# Variants of a minibinder against phosphoglycolate phosphatase

The target is phosphoglycolate phosphatase: MGKRFELLVFDWDGTLHDSVAAIVTSLQRACLDLDQCMPTDLCARQVIGLGLVDALRHVAPELDEARYPELADRYRFHYLASDLDLKLFDGIHDMIEELHARGYLLAVATGKSRRGLNRVLEYSGIGSFFSASRCADECFSKPHPQMLLELMDEFAIDPENVLMIGDTTHDMQMAINAGVNGMAVTYGAHSSTQLAALNPLWQVDSVADLSALLMDRA

The starting minibinder is: DEALRQRIKQMLLDYYERSREGPVDLAALEREFRRLLPRLKDEDNKIRLRFFFDMVEDGYDDFG

Predicted complex (target, then binder):
Amino acid sequence: MGKRFELLVFDWDGTLHDSVAAIVTSLQRACLDLDQCMPTDLCARQVIGLGLVDALRHVAPELDEARYPELADRYRFHYLASDLDLKLFDGIHDMIEELHARGYLLAVATGKSRRGLNRVLEYSGIGSFFSASRCADECFSKPHPQMLLELMDEFAIDPENVLMIGDTTHDMQMAINAGVNGMAVTYGAHSSTQLAALNPLWQVDSVADLSALLMDRA
Amino acid sequence: DEALRQRIKQMLLDYYERSREGPVDLAALEREFRRLLPRLKDEDNKIRLRFFFDMVEDGYDDFG
């Protein structure tokens, strides 16, 4: 067999799902709806991967937290209006299917809620390939290691045989905190410079390179 | 097909907006959705709008 890793854990938004632009725009418009300063593209990208409340605290620091449900409702409205809801990055479907066929255990660790993840798994066409998942409403938010620790426990897999694959510093820091190797993709929310600063095992710039490297080295 | 797709999407968004202001009639929304959706010819458009309907019905989630 020769596999280095047994469990591959993926983030969803910005890693598998081409959703960063829709999330950024939705956060920006939600803030404007409530007369808050519109976060910059960079600021909005920084919070992708966190749970929603942590993200809102960062992008709308002057808004009374009692109004966060209102801000969340505006975010959801703008996200619903987006045409990007069902789009995996090109190449992801084939990659996930092939990794599954090769016998890897596949899991998701996401800032989405359980309801949100279950929906996208259902409509993505790749949900059946994943054996487990952890969501921000079930665990402490990234970069807390809880999601990875629970997944390792579930499969009885040691940290050296787990790879966390994500597009944010939250993903890479979560991997560090869990004692797990990280693999960064630069085509999502966070810049290649930000990701490199956390010294991931591997860093790639495209889905094609992600797929090729996993097939060759994972 | 695009004009009908946009009409259905706007209907779902209007329902979502109204649902935050007071009681809304989900059964009426569902009846109209089931009436309009089959008139689309593009199967991808039908699948995407069914996904949006589910999001409106269950409310969301999508950050992360």
């Amino acid at each position: 067999m020769g596999k280095r890793f047994e469990l591959l854990v993926f983030d969803w938004d910005g890693t598998l799902h081409d959703s960063v632009a829709a999330i950024v725009t939705s956060l920006q418009r939600a803030c404007l709806d409530l007369d808050q300063c519109m976060p910059t593209d960079l600021c909005a990208r920084q919070v992708i991967g966190l749970g929603l409340v942590d993200a809102l605290r960062h992008v709308a620091p002057e808004l009374d937290e009692a109004r966060y449900p209102e801000l969340a409702d505006r975010y959801r409205f703008h996200y619903l209006a987006s045409d990007l809801d069902l789009k995996l990055f090109d190449g992801i479907h084939d990659m996930i299917e092939e990794l599954h066929a090769r016998g890897y255990l596949l899991a998701v660790a996401t800032g989405k809620s359980r309801r949100g993840l279950n929906r996208v798994l259902e409509y993505s066409g790749i949900g059946s390939f994943f054996s487990a998942s952890r969501c921000a409403d079930e665990c402490f938010s990234k970069p807390h290691p809880q999601m990875l620790l629970e997944l390792m426990d579930e499969f009885a897999i040691d940290p050296e045989n787990v790879l966390m694959i994500g597009d944010t510093t939250h993903d890479m820091q979560m991997a560090i905190n869990a004692g797990v190797n990280g693999m960064a993709v630069t085509y999502g929310a966070h810049s290649s410079t930000q990701l490199a600063a956390l010294n991931p095992l591997w860093q790639v710039d495209s889905v094609a390179d992600l797929s090729a490297l996993l097939m060759d080295r994972a | 097909d695009e004009a009908l797709r946009q009409r259905i999407k706007q209907m779902l968004l209007d329902y979502y907006e109204r649902s935050r202001e007071g009681p809304v009639d989900l059964a009426a929304l569902e009846r109209e959705f089931r009436r309009l959706l089959p008139r689309l010819k593009d199967e991808d458009n039908k699948i995407r709008l069914r996904f949006f309907f589910d999001m409106v019905e269950d409310g969301y989630d999508d950050f992360g």

All structures and binding changes described here are computed predictions, not measurements.

## 1. Gly64→Gln

Gly64 ends the binder's C-terminal loop and makes a backbone hydrogen bond with target Gly49. The predicted outcome of Gly64→Gln is unchanged engagement of the target. Glutamine gives up that bond and only grazes target Leu52, Arg76 and Ser113, suggesting that the bond is dispensable. The starting design remains the running best.

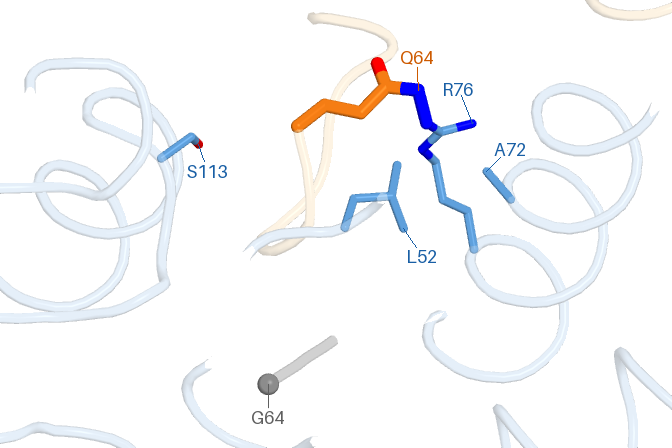
Gly64→Gln near target Leu52, Arg76 and Ser113 (blue), with the old binder overlaid on the new pose, the old residue gray and the new orange. Here and below, any dashes link polar atoms that lie close in one sampled model; the text counts only contacts that most of the models share.

## 2. Asp58→Leu

Asp58, in the binder's third helix, forms a salt bridge with target Arg119 and a backbone hydrogen bond to target Arg115. With Asp58→Leu, predicted binding holds steady, and aspartate stays. Leucine finds no lasting contact, and the binder shifts, its Arg5 and Lys9 trading salt bridges from target Asp83 to Asp85. This rearrangement may offset the loss.

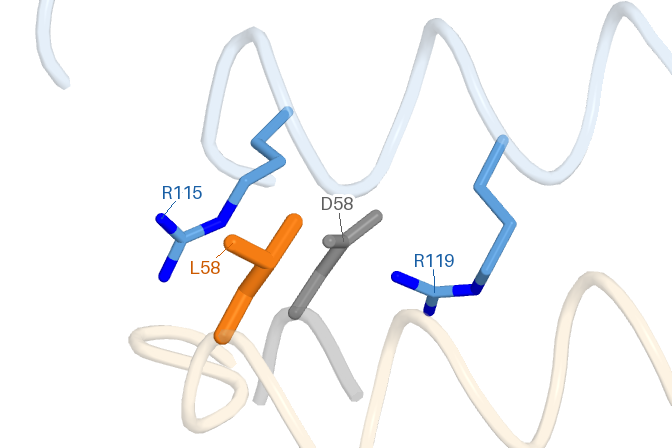
Asp58→Leu beside target Arg115 and Arg119.

## 3. Tyr60→Gly

Tyr60, in the binder's terminal loop, only brushes target Arg76, Arg115, Gly116 and Arg119. Swapped into the running best, Tyr60→Gly greatly boosts predicted binding and is carried forward. Glycine makes similarly faint contact, so the contacts do not explain the gain. Its flexible backbone may let the loop settle with less strain.

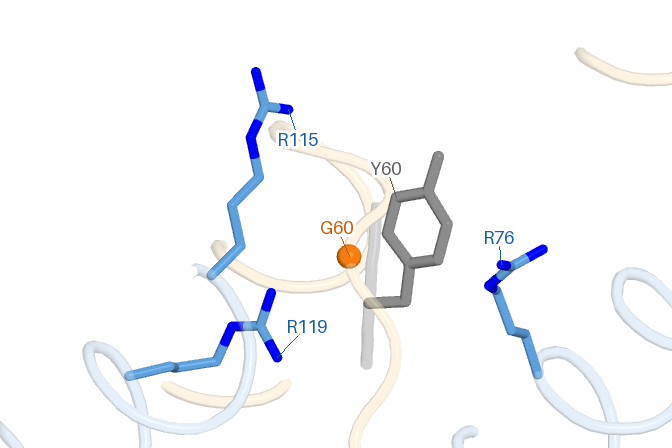
Tyr60→Gly near target Arg76, Arg115 and Arg119.

## 4. Phe51→Leu

Phe51, in the binder's third helix, rests against target Leu86, Arg119, Val120 and Tyr123. The Phe51→Leu design is predicted to bind more weakly than the running best and is set aside. Leucine reaches target Arg119, Glu122 and Tyr123 but misses Leu86 and Val120. The larger aromatic ring probably covers this hydrophobic patch better.

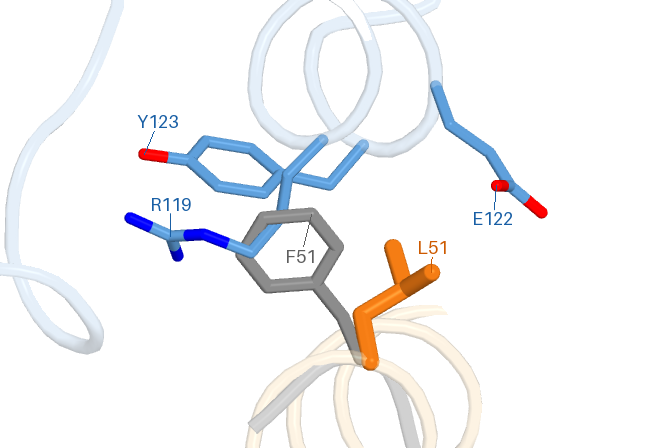
Phe51→Leu with target Arg119, Glu122 and Tyr123, the old binder overlaid on the new pose.

## 5. Gly64→Ile

The binder's terminal Gly64 still bonds to the backbone of target Gly49. The modelled outcome of Gly64→Ile is a large loss of engagement, so glycine stays. Isoleucine bonds through its backbone to target Gly111 and lies against Ile23, Leu27, Leu52, Ala55 and Tyr75, the target pocket used by binder Phe63. Unlike the polar glutamine, it may compete with its neighbour for that site.

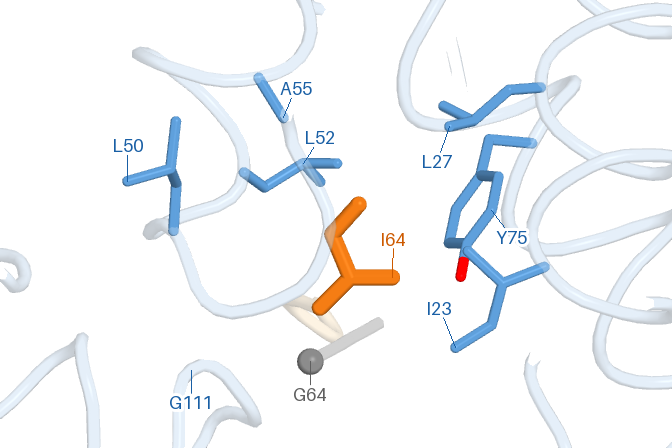
Gly64→Ile among target Ile23, Leu27, Leu52, Tyr75 and Gly111.

## 6. Phe52→Ala, Asp62→Glu and Phe63→Tyr

Binder Phe52, in the third helix, touches target Leu80. In the binder's loop, Asp62 contacts target Tyr79 and pairs with Lys112 and Arg119, while Phe63 fills the hydrophobic pocket. With Phe52→Ala, Asp62→Glu and Phe63→Tyr, predicted binding improves, and all three are kept.

Ala52 scarcely reaches the target, Glu62 retains target Tyr79 and Arg119, and Tyr63 adds a hydrogen bond to the backbone of target Val47. That bond or reduced crowding at position 52 could help, but no single change can be credited.

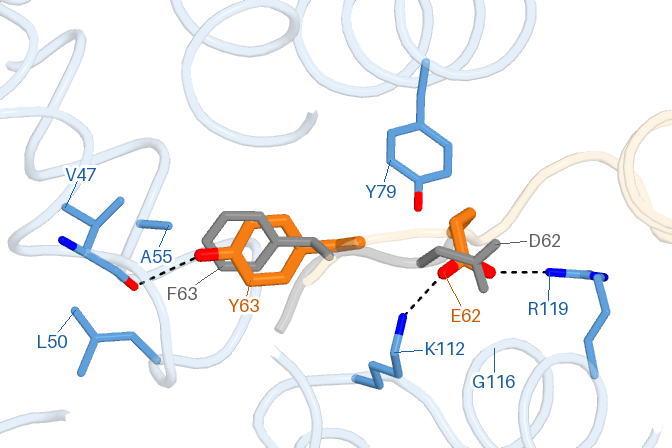
Phe63→Tyr and Asp62→Glu with target Val47, Tyr79, Lys112 and Arg119.

## 7. Arg5→Met

Arg5, in the binder's first helix, now makes only marginal contact with target Asp83. Introduced into the running best, Arg5→Met does not appreciably alter predicted binding and is not adopted. Methionine has no stable partner, which suggests a peripheral position.

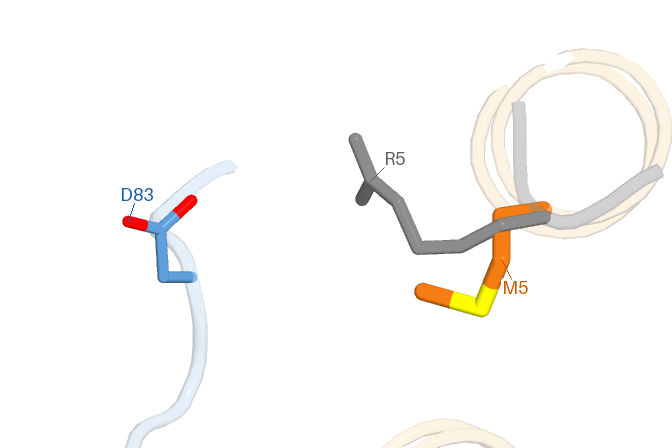
Arg5→Met near target Asp83.

## 8. Asp54→Glu

Asp54, in the binder's third helix, lies against target Tyr123 and hydrogen-bonds to it, close to the like charge of target Glu122. The Asp54→Glu design is expected to bind far more weakly than the running best and is dropped. Glutamate loses Tyr123 and merely skims target Arg119. Since the charge is unchanged, the extra methylene probably carries the carboxylate out of position.

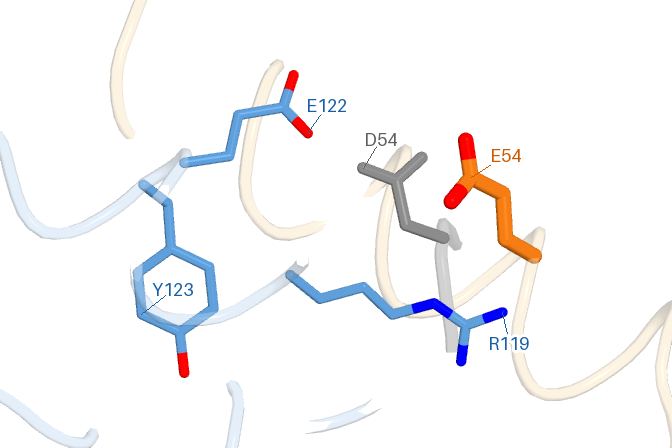
Asp54→Glu beside target Arg119, Glu122 and Tyr123.

## 9. Ala52→Trp

Ala52, in the binder's third helix, lightly contacts target Leu80 and Leu84. The computed outcome of Ala52→Trp is a large loss of engagement, and alanine remains. Tryptophan presses against target Tyr79 and Leu80, while binder Phe51 loses target Leu84. The bulky indole may disturb the packing around it.

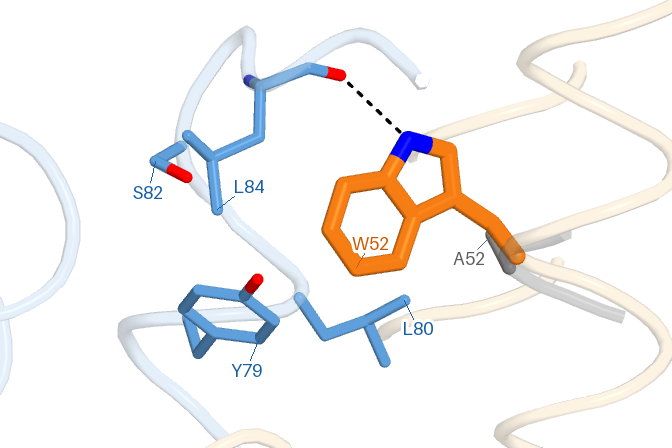
Ala52→Trp with target Tyr79, Leu80 and Leu84.

## 10. Tyr16→Asp

Tyr16, in the binder's first helix, lies across target Phe77 and Leu80. With Tyr16→Asp, predicted binding weakens sharply, so tyrosine is retained. Aspartate keeps Leu80 and gains a salt bridge with target Arg76, but loses Phe77. The charge pair seems a poor substitute for aromatic packing.

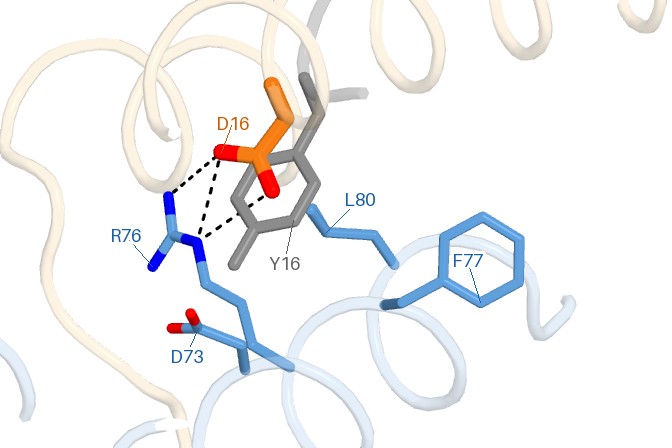
Tyr16→Asp with target Arg76, Phe77 and Leu80.

## 11. Tyr63→Trp

The binder's loop residue Tyr63 sits among target Ile23, Gly51, Leu52, Ala55 and Tyr75, bonding to the Val47 backbone. Swapped into the running best, Tyr63→Trp boosts predicted binding and is carried forward. Tryptophan keeps that packing, reaches target Leu27 and bonds to the backbone of target Leu50 instead, while its own backbone bonds to target Lys112. The indole probably fills the pocket more completely while still offering a hydrogen-bond donor.

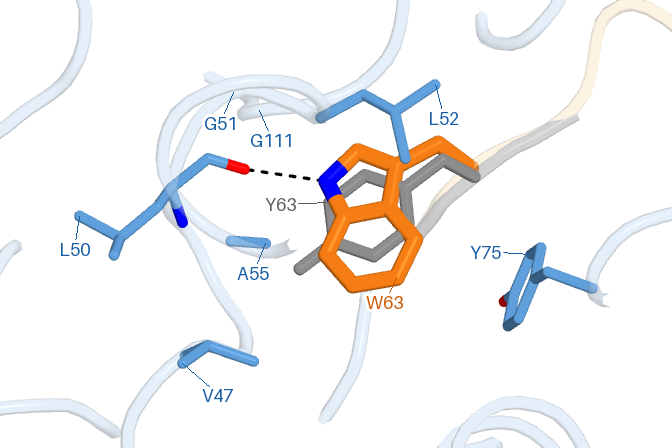
Tyr63→Trp among target Val47, Leu50, Leu52, Ala55 and Tyr75.

## 12. Asp54→Thr

In the binder's third helix, Asp54 now touches target Arg119 as well as its hydrogen-bond partner Tyr123. The Asp54→Thr design is predicted to bind more weakly than the running best and is not kept. Threonine contacts both residues but bonds to Arg119 instead. Both replacements at this position lose the Tyr123 bond, suggesting that it matters; retained packing may explain why threonine costs less than glutamate.

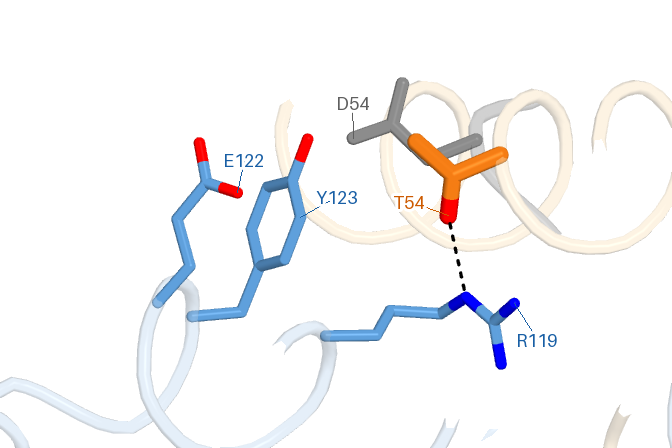
Asp54→Thr beside target Arg119, Glu122 and Tyr123.

## 13. Glu17→Trp, Arg48→Trp and Glu62→Ala

All three binder residues form salt bridges: Glu17 (first helix) with target Arg74, Arg48 (third helix) with target Asp85, and Glu62 (loop) with target Lys112 and Arg119. The predicted outcome of Glu17→Trp, Arg48→Trp and Glu62→Ala is a large loss of engagement, and none is kept. Trp17, Trp48 and Ala62 touch target Phe77, Leu86 and Tyr79 respectively, but the bridges are gone. Lost charge pairing is a likely cause, though the individual effects cannot be separated.

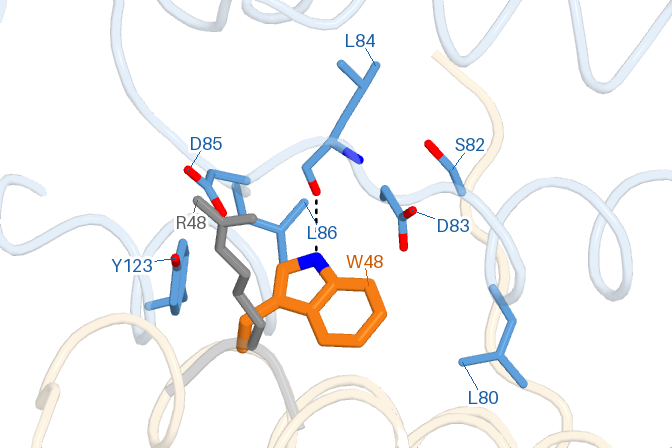
Arg48→Trp near target Leu84, Asp85 and Leu86.

## 14. Arg20→Asp, Phe51→Leu and Trp63→Val

In the binder, Arg20 (first helix) pairs with target Asp73, Phe51 (third helix) covers the patch around target Leu86 and Val120, and Trp63 (loop) occupies the pocket. With Arg20→Asp, Phe51→Leu and Trp63→Val, modelled binding weakens greatly, and the running best stands.

Asp20 faces the like charge of Asp73, Leu51 holds only target Arg119 and Tyr123, and Val63 reaches only target Leu27 and Tyr75. Each could contribute, although only Phe51→Leu has been shown to be unfavourable alone.

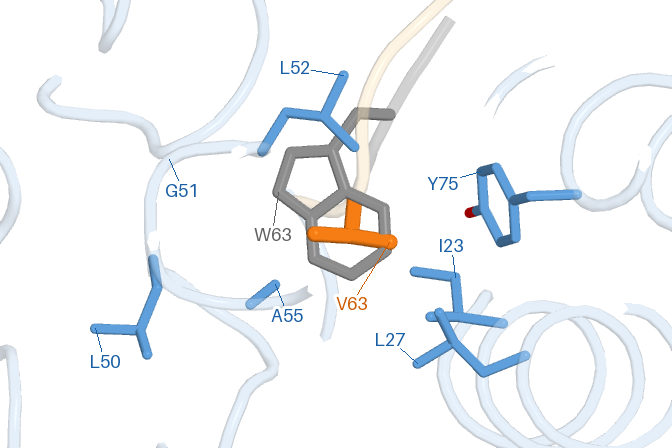
Trp63→Val among target Ile23, Leu27, Leu52 and Tyr75.

## 15. Arg20→Asn, Asp61→Ser and Trp63→Tyr

Binder Arg20 bridges from the first helix to target Asp73; in the loop, Asp61 hydrogen-bonds to target Ser113 and Arg119, and Trp63 fills the pocket. Placed in the running best, Arg20→Asn, Asp61→Ser and Trp63→Tyr severely impair predicted binding and are discarded.

Asn20 makes only a hydrogen bond to Asp73, Ser61 loses both bonds, and Tyr63 contacts just target Leu52, Ala55 and Tyr75. Reversing design 11 probably explains part of the loss, and weaker polar contacts may add to it.

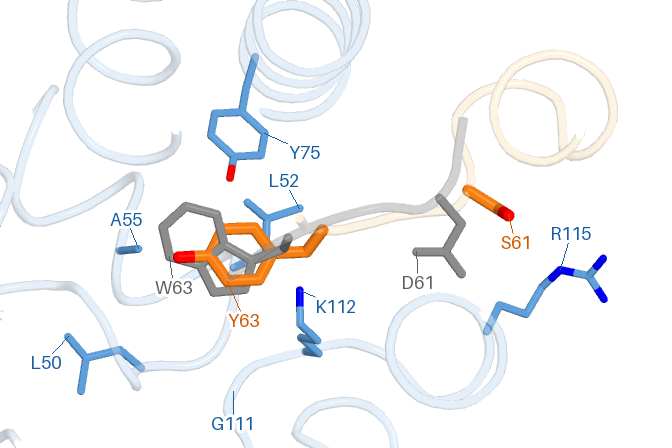
Trp63→Tyr and Asp61→Ser with target Leu52, Tyr75, Lys112 and Arg115.

## 16. Leu13→Arg, Arg20→Trp and Arg48→Asn

In the binder's first helix, Leu13 nestles against target Phe77, Leu80 and Ala81, and Arg20 pairs with target Asp73; in its third, Arg48 pairs with target Asp85. The design with Leu13→Arg, Arg20→Trp and Arg48→Asn is expected to bind far more weakly than the running best and is rejected.

Arg13 brings a charge onto the same nonpolar patch, Trp20 leans on target Asp73 and Arg74, and Asn48 bonds to the backbone of target Leu86. The misplaced charge and lost salt bridges may all contribute.

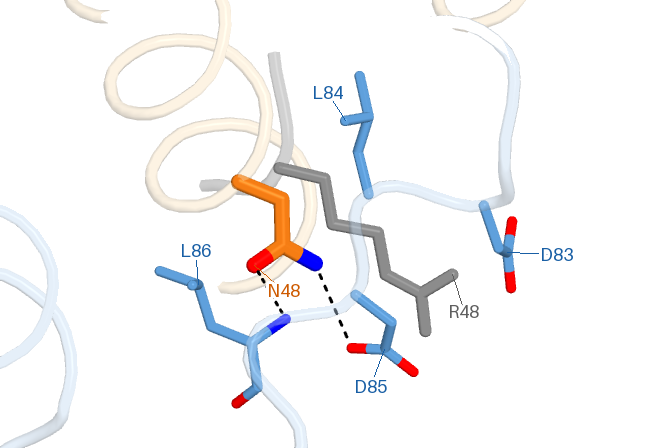
Arg48→Asn beside target Asp83, Leu84, Asp85 and Leu86.

## The best design and the target's preferences

Design 11 is the best overall and is predicted to bind far better than the start. It carries Phe52→Ala, Tyr60→Gly, Asp62→Glu and Phe63→Trp.

Its sequence is: DEALRQRIKQMLLDYYERSREGPVDLAALEREFRRLLPRLKDEDNKIRLRFAFDMVEDGGDEWG

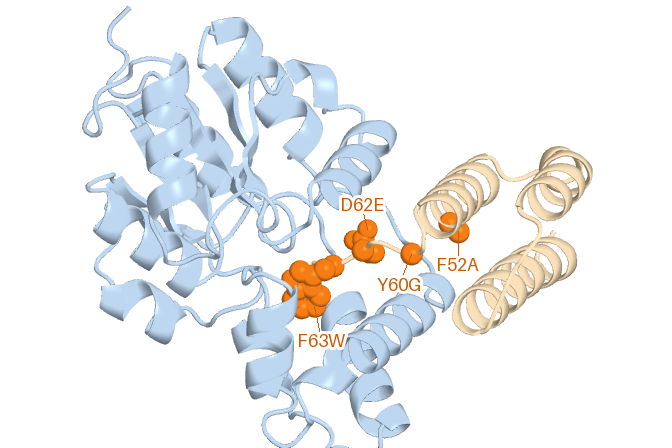
The final complex, with the target pale blue, the binder pale orange and side chains that differ from the start as orange spheres.

The predictions favour aromatic anchors on the binder: Trp63 in the pocket lined by target Ile23, Leu27, Leu52, Ala55 and Tyr75, Phe51 against target Leu86, Val120 and Tyr123, and Tyr16, alongside Leu13, on target Phe77 and Leu80. At binder position 54 they prefer aspartate, which hydrogen-bonds to target Tyr123, to glutamate or threonine. The salt bridges of binder Glu17, Arg20, Arg48 and Glu62 appear worth keeping, though that evidence comes only from combined changes, whereas positions 5 and 58 tolerate the replacements tried.

Elsewhere in the binder, the predictions favour leaving room: glycine at 60, no tryptophan at 52, and no hydrophobic residue such as isoleucine at 64, where it may compete for the pocket.